Side-chain replacements in an antibody Fv against LexA

The target was the SOS-response repressor and protease LexA from Edwardsiella.

Target sequence: MVLTKKQEGVLSFISDFIAANGFPPTRAEIARGIGFRSPNAAEDHLKALSRSGAIELIRGTARGIRIRETA

Starting Fv, with VH and VL each numbered sequentially: VH: EVQLVQSGAEVKKPGSSVKVSCKASGGSFSKYVISWVRQAPGQGLEWMGAIIALYDWTNYAQKFQGRVTITADESTSTAYMELSSLRSEDTAVYYCARLNPSIKSFEYWGQGTLVTVSS VL: NFMLTQPHSVSESPGKTVTISCTRSSGKILKSILQWYQQRPGSAPTTVIYEATKRLSGVPDRFSGSIDSSSNSASLTISGLKTEDEADYYCQSLDLSLIVYVFGGGTKLTVL

Structure prediction before any mutation:
Amino acid sequence: MVLTKKQEGVLSFISDFIAANGFPPTRAEIARGIGFRSPNAAEDHLKALSRSGAIELIRGTARGIRIRETA
Amino acid sequence: EVQLVQSGAEVKKPGSSVKVSCKASGGSFSKYVISWVRQAPGQGLEWMGAIIALYDWTNYAQKFQGRVTITADESTSTAYMELSSLRSEDTAVYYCARLNPSIKSFEYWGQGTLVTVSS
Amino acid sequence: NFMLTQPHSVSESPGKTVTISCTRSSGKILKSILQWYQQRPGSAPTTVIYEATKRLSGVPDRFSGSIDSSSNSASLTISGLKTEDEADYYCQSLDLSLIVYVFGGGTKLTVL
Repeated sequence: MVLTKKQEGVLSFISDFIAANGFPPTRAEIARGIGFRSPNAAEDHLKALSRSGAIELIRGTARGIRIRETA
Repeated sequence: EVQLVQSGAEVKKPGSSVKVSCKASGGSFSKYVISWVRQAPGQGLEWMGAIIALYDWTNYAQKFQGRVTITADESTSTAYMELSSLRSEDTAVYYCARLNPSIKSFEYWGQGTLVTVSS
Repeated sequence: NFMLTQPHSVSESPGKTVTISCTRSSGKILKSILQWYQQRPGSAPTTVIYEATKRLSGVPDRFSGSIDSSSNSASLTISGLKTEDEADYYCQSLDLSLIVYVFGGGTKLTVL
């Protein structure tokens, strides 16, 4: 799969967050950690990562991100 | 300084259950990953499962799914691991360990609890 | 999930250099979630290397870690071997999809 540089940065942040904390980050935590203007900007990148197959988005939970690629 | 102190050694019969405690002192407990790792005599380290007490999050290794239950009591800063339907191959030293988020490594380990399962 | 394969044992003379490998069976080995632990008989493990290459405070600089992407492996290298380095060594990683911690099988280091 081919990811943009920004999308690779988001995926790396999610991976590091899970490694440090034991659970996935929220949209707000991603936005703050990377420097996006809003959680909506984080959501757009998450949707793109989900379409590419890098992650799965799980409805009904604030931490509904699952890494899908073998990292 | 974080210290993890575990309950004492136990001798159990096959078919019974064991519950090992792991009390944290010298630091915060509930927001961190607490893992249980066992080591049979002369064997390697085997991760069993983990809890994050603040978020009531548990996860277990597939091998132990259905036999292991990990819980925590935040008021006493104590994690528990219960293993049921014991058999002789469950004889091992059981460790609890706390993740250090800054290095992503299990930096703090309990002293280990020997559980012996014999008929 | 994946396995981490280590040699069962390695040995070398004092003053020499030894390398212990850790090969990931599936998926890419990741520097940020690869640790090395040392375990002496009768003791709990202690962290030596974290994030594949970084020494924990107090670990001698003769210990080093590396990643080889082409072989999908990590290595722990101990130069200037001393008899006190005799121990079991474990690599450890995390399956990011399942959030399951994985230990290598362990390597017994003997210093002759």

All structures and binding changes described here were predicted by a computational model, and none was measured.

1. The double replacement of VL Ser26 to Arg and VL Lys28 to Arg left computed binding about the same, and the starting design remained the incumbent. In CDR-L1, Ser26 had made no lasting contact, and its arginine only grazed LexA Glu69. Position 28 traded a marginal contact with LexA Thr70 for one with Ala71. Both arginines were probably too peripheral to matter.

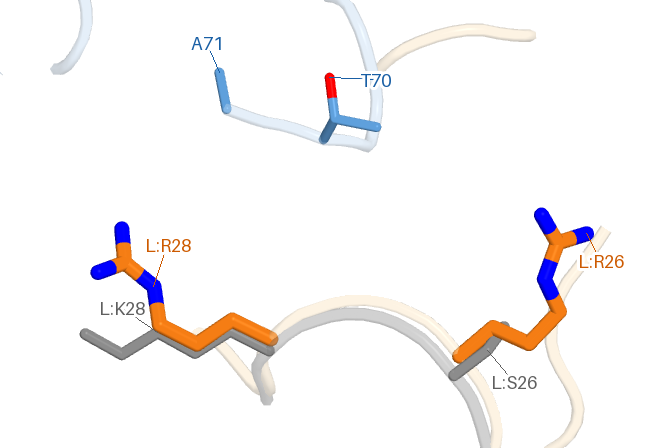
VL Ser26 to Arg and Lys28 to Arg, with old side chains in gray, new ones in orange, and LexA Thr70 and Ala71 in blue. Here and below, any dashes link polar atoms that lie close in one sampled model; the text goes by what most predictions agree on, which may be fewer bonds.

2. VL Lys31 to Arg was predicted to be tolerated but brought no gain, and it was not kept. This CDR-L1 replacement preserved the positive charge, and neither side chain engaged the target consistently.

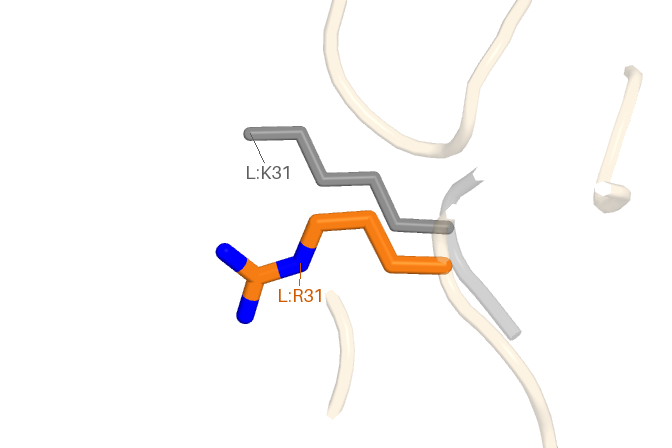
VL Lys31 to Arg, with no LexA residue close enough to be drawn.

3. VH Ile52 to Val, together with VL Gly27 to Ser, was predicted to strengthen binding, and the mutant became the incumbent. In CDR-H2, isoleucine had rested against LexA Gly22 and Phe23, whereas valine, one carbon smaller, met only Phe23. VL position 27 stayed marginal, brushing LexA Glu69 instead of Thr70. Elsewhere, VH Trp57 gained a hydrogen bond to the LexA Gly22 backbone, and VL Ile99 reached LexA Pro24. Valine may have let its neighbors settle closer to this target loop, although neither replacement was tested alone.

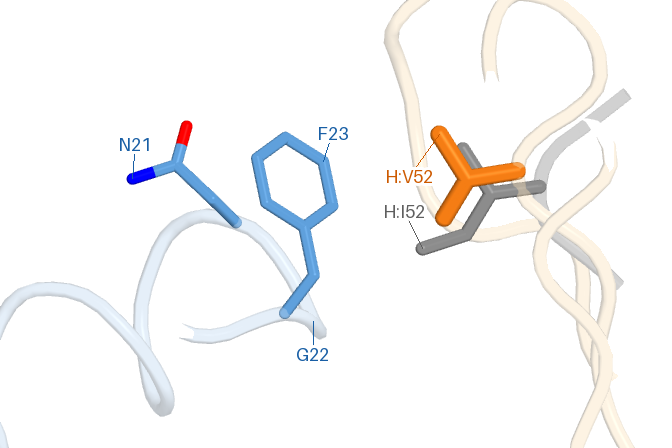
VH Ile52 to Val beside LexA Asn21, Gly22 and Phe23.

4. A mutant carrying VH Pro101 to Tyr and VL Leu96 to Ile scored level with the incumbent and was set aside. The CDR-H3 proline had contacted LexA Ala20, while tyrosine lay against Asn21 and Phe23. In CDR-L3, isoleucine retained LexA Ser15 and Ile18 but exchanged Ile67 for Ala19. Gains elsewhere, including VH Tyr55 against LexA Arg63, may have been offset by losses that included the VH Trp57 hydrogen bond.

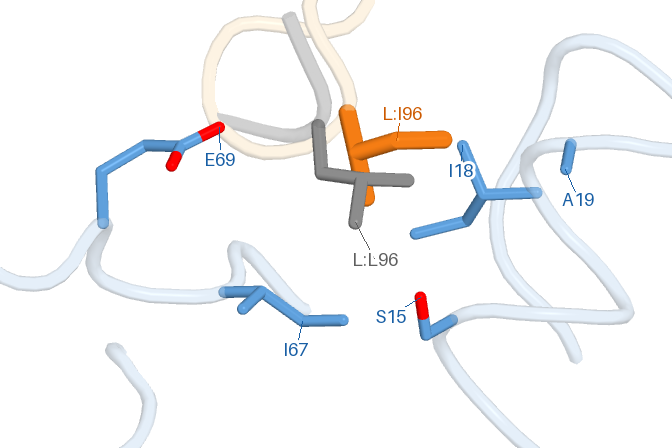
VL Leu96 to Ile with LexA Ser15, Ile18, Ala19, Ile67 and Glu69.

5. VL Leu94 to Tyr with VL Leu96 to Val was predicted to be severely damaging, so both leucines stayed. They had covered a largely nonpolar LexA patch, Leu94 meeting target Ile18 and Ala19, and Leu96 meeting target Ser15, Ile18 and Ile67. The mutant could not be placed reliably on LexA, leaving its contacts unknown. A bulky ring at 94, a shorter chain at 96, or both could have spoiled the fit.

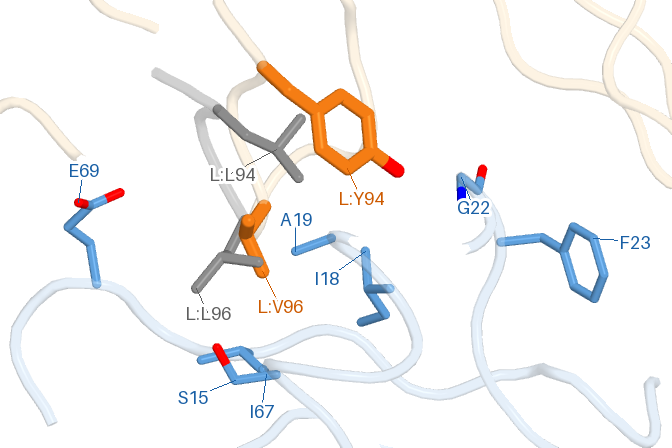
VL Leu94 to Tyr and Leu96 to Val, with LexA residues including Ser15, Ile18, Ala19 and Ile67.

6. With VL Ile33 to Pro, computed binding went up, and this mutant took over as the incumbent. Isoleucine had only skimmed Ala19 in the LexA helix, whereas proline sat against it. The compact ring may have suited the small alanine, and it may also have stiffened CDR-L1. VH Val33 and Tyr55 gained contacts with LexA Gly22 and Arg63, respectively, and VH Leu99 shifted from LexA Ala20 to Asn21. The predicted gain came despite the loss of the VH Trp57 hydrogen bond and of packing between VH Pro101 and LexA Ala20.

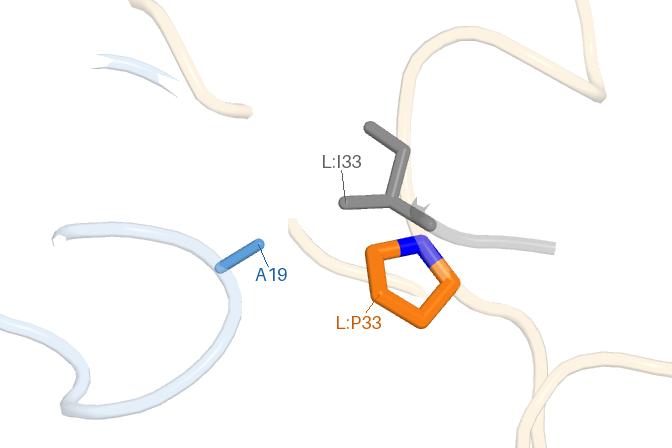
VL Ile33 to Pro next to LexA Ala19.

7. VL Lys28 to Arg, now made alone, produced no appreciable change in predicted binding, and the incumbent stood. Neither residue held a contact with LexA, so the extra hydrogen-bonding capacity of arginine had no evident partner on the target.

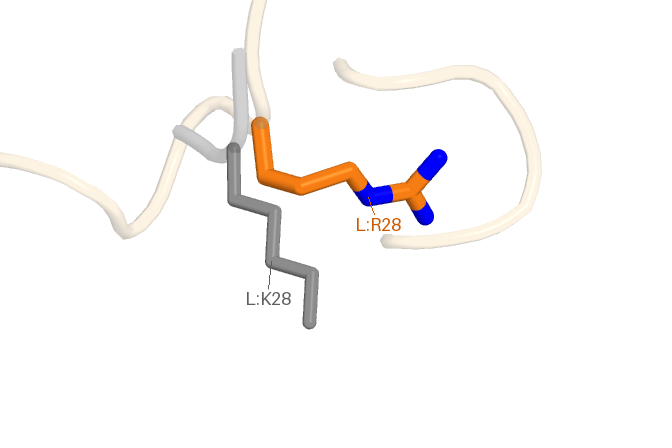
VL Lys28 to Arg, with no target residue near enough to show.

8. The pairing of VH Lys104 to Phe and VL Tyr101 to Asn was predicted to weaken binding and was dropped. Phenylalanine lay against LexA Ala19 and Ala20 just as lysine had, while asparagine lost the tyrosine's light touch on LexA Gly22. VH Trp57 parted from LexA Arg63, although VH Asn59 gained a hydrogen bond to LexA Arg66. The tyrosine may have supported the surrounding loops, but its removal could not be separated from the loss of the lysine's charge.

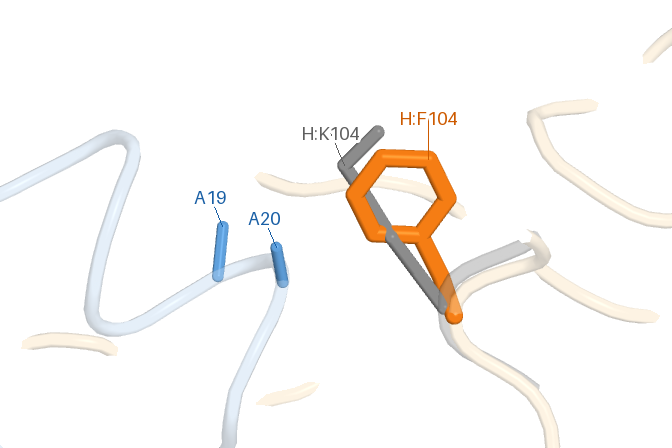
VH Lys104 to Phe beside LexA Ala19 and Ala20.

9. VL Leu30 to Ile scored neither clearly above nor below the incumbent, and leucine was retained. The replacement moved a side-chain branch at a CDR-L1 position that had no persistent contact with LexA before or after.

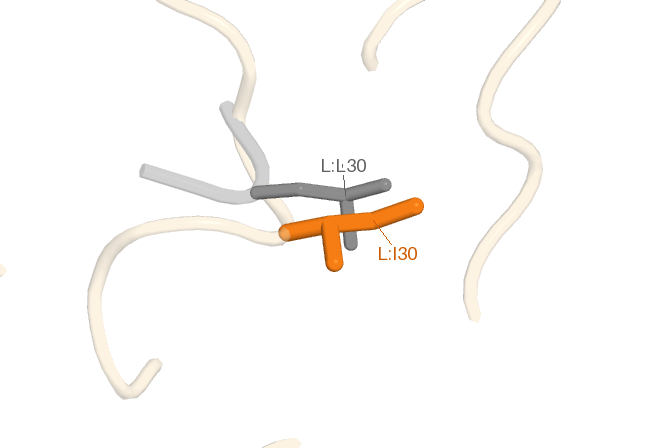
VL Leu30 to Ile, with no LexA residue within drawing range.

10. VH Val33 to Thr was predicted to be neutral and was not carried forward. In CDR-H1, valine had leaned on LexA Gly22, whereas the similarly shaped threonine formed a hydrogen bond to the backbone of LexA Asn21. A hydroxyl must give up water to make such a bond, which may explain why this one brought no net benefit.

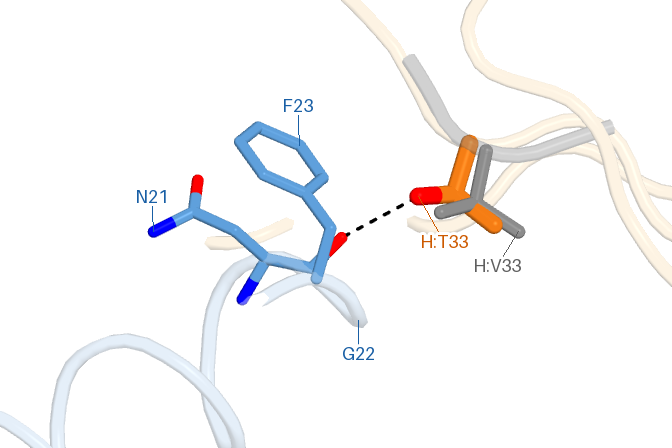
VH Val33 to Thr with LexA Asn21, Gly22 and Phe23.

11. VH Val52 to Tyr was predicted to destabilize the complex, so valine stayed. Both side chains contacted LexA Phe23, but with tyrosine present, VH Tyr55 lost its own contact with that ring, and VH Val33 moved from LexA Gly22 to Phe23. The larger residue probably crowded its neighbors. A preference for a small side chain here would also agree with mutant 3.

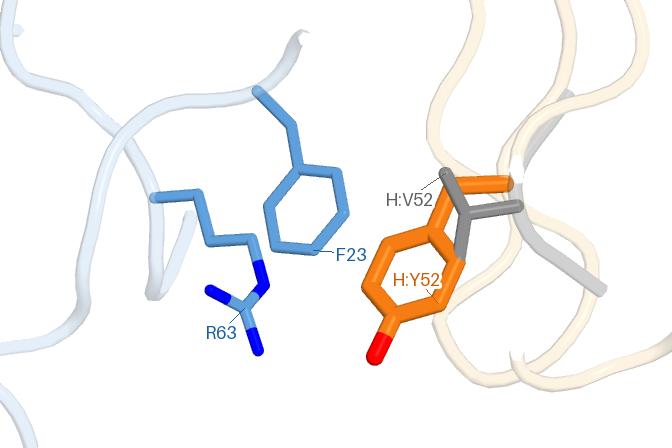
VH Val52 to Tyr near LexA Phe23 and Arg63.

12. When VL Ile99 to Asn was combined with VL Tyr101 to Trp, computed binding went down sharply, and the incumbent was kept. Isoleucine had bridged LexA Ile18 and Pro24, but asparagine reached only Ile18. Tryptophan pressed on LexA Gly22, which tyrosine had scarcely met, while VH Val33 lost that glycine and VL Leu96 lost LexA Ala19. A polar amide in a nonpolar site and an oversized ring were both plausible causes.

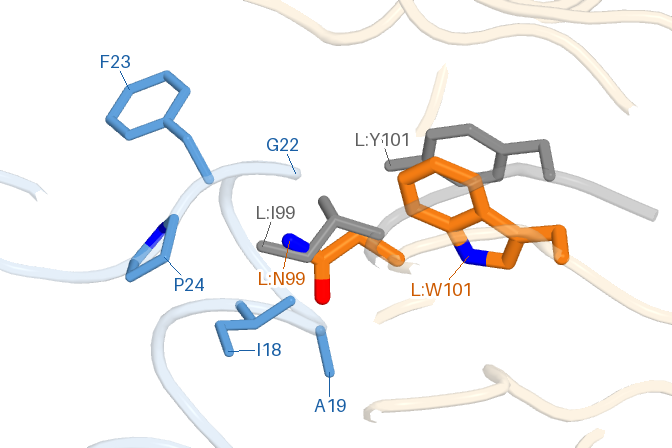
VL Ile99 to Asn and Tyr101 to Trp, with LexA Ile18, Ala19, Gly22, Phe23 and Pro24.

13. VH Pro101 to Leu plus VL Tyr101 to Thr scored far below the incumbent and was discarded. Leucine settled against LexA Asn21, where proline had only brushed Ala20 and Asn21, and threonine lost the faint contact with LexA Gly22. VH Leu99 came away from LexA Asn21, and both VH Lys104 and VL Pro33 came away from LexA Ala19. This suggested a looser hold on the end of the target helix, to which either replacement could have contributed.

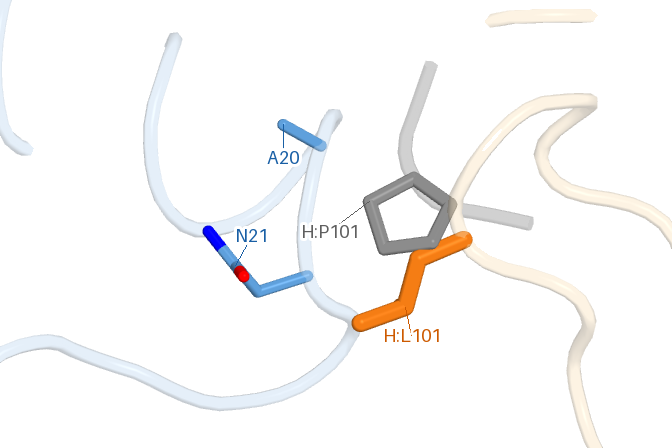
VH Pro101 to Leu beside LexA Ala20 and Asn21.

14. VH Tyr55 to Gly and VL Ser97 to Thr were together predicted to be damaging, and neither was adopted. Glycine left nothing in place of the ring that had lain against LexA Phe23 and Arg63. Serine had hydrogen-bonded to the LexA Ile67 backbone and contacted Glu69, whereas threonine made only glancing contacts from target Arg66 to Glu69. Either the lost aromatic surface or the lost hydrogen bond could have accounted for the decline.

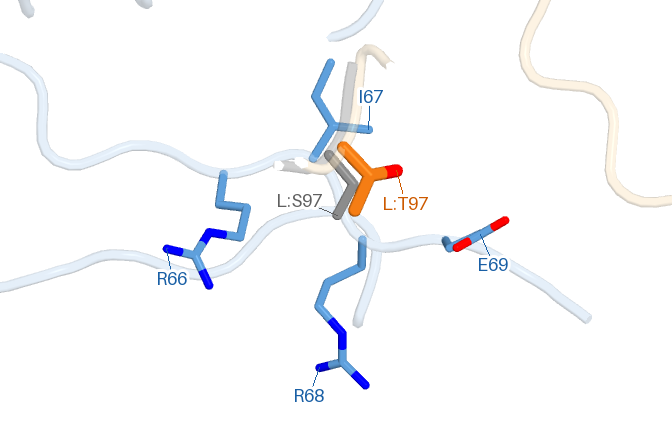
VL Ser97 to Thr alongside LexA Arg66, Ile67, Arg68 and Glu69.

15. VH Tyr55 to Phe with VH Lys104 to Arg was predicted to be tolerated, with no gain to displace the incumbent. Phenylalanine preserved the contacts with LexA Phe23 and Arg63, and arginine those with LexA Ala19 and Ala20. The ring at VH position 55 therefore seemed to matter more than its hydroxyl.

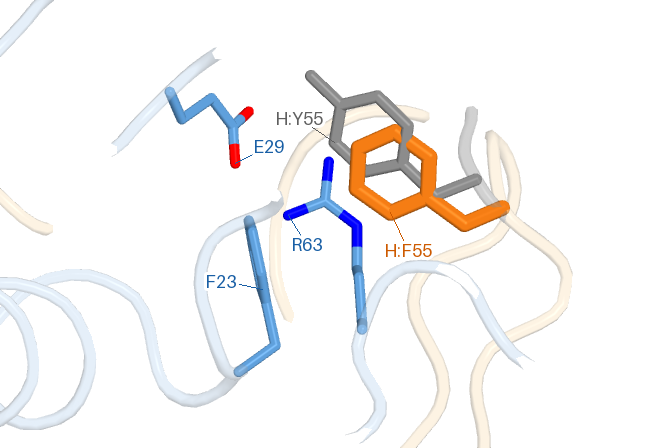
VH Tyr55 to Phe with LexA Phe23, Glu29 and Arg63.

The best design overall was mutant 6, which carried VH Ile52 to Val, VL Gly27 to Ser and VL Ile33 to Pro. Its interface was modelled with confidence, and its predicted binding was far stronger than that of the starting Fv.

Final sequence: VH: EVQLVQSGAEVKKPGSSVKVSCKASGGSFSKYVISWVRQAPGQGLEWMGAIVALYDWTNYAQKFQGRVTITADESTSTAYMELSSLRSEDTAVYYCARLNPSIKSFEYWGQGTLVTVSS VL: NFMLTQPHSVSESPGKTVTISCTRSSSKILKSPLQWYQQRPGSAPTTVIYEATKRLSGVPDRFSGSIDSSSNSASLTISGLKTEDEADYYCQSLDLSLIVYVFGGGTKLTVL

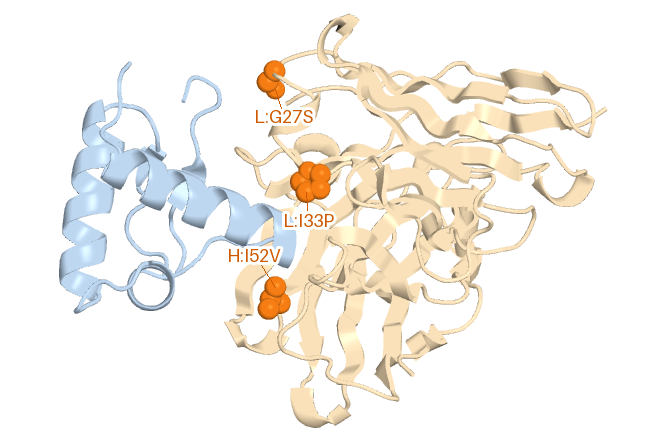
The final complex, with LexA in pale blue, the Fv in pale orange, and side chains that differ from the start as orange spheres.

The predictions favored a close, mostly nonpolar fit over LexA Ile18 to Pro24, where a helix runs into a loop. The helix was met by aliphatic VL Leu94, Leu96 and Ile99 and VH Leu99, by a compact proline at VL 33, and by lysine or arginine at VH 104. The loop around LexA Gly22 and Phe23 suited small side chains at VH 33 and 52, beside aromatic rings at VH 55 and 57 that also reached LexA Arg63. VL Ser97 added a hydrogen bond to the target strand at Ile67.

The predictions argued against a bulky ring at VH 52. On the less certain evidence of paired replacements, they also disfavored changing the size of both VL Leu94 and Leu96, making VL 99 polar, or giving up the VH 55 ring along with VL Ser97. VL Tyr101 appeared worth keeping despite its slight contact, since every mutant that replaced it scored below the incumbent. Conservative replacements at CDR-L1 positions out of reach of LexA offered no predicted benefit.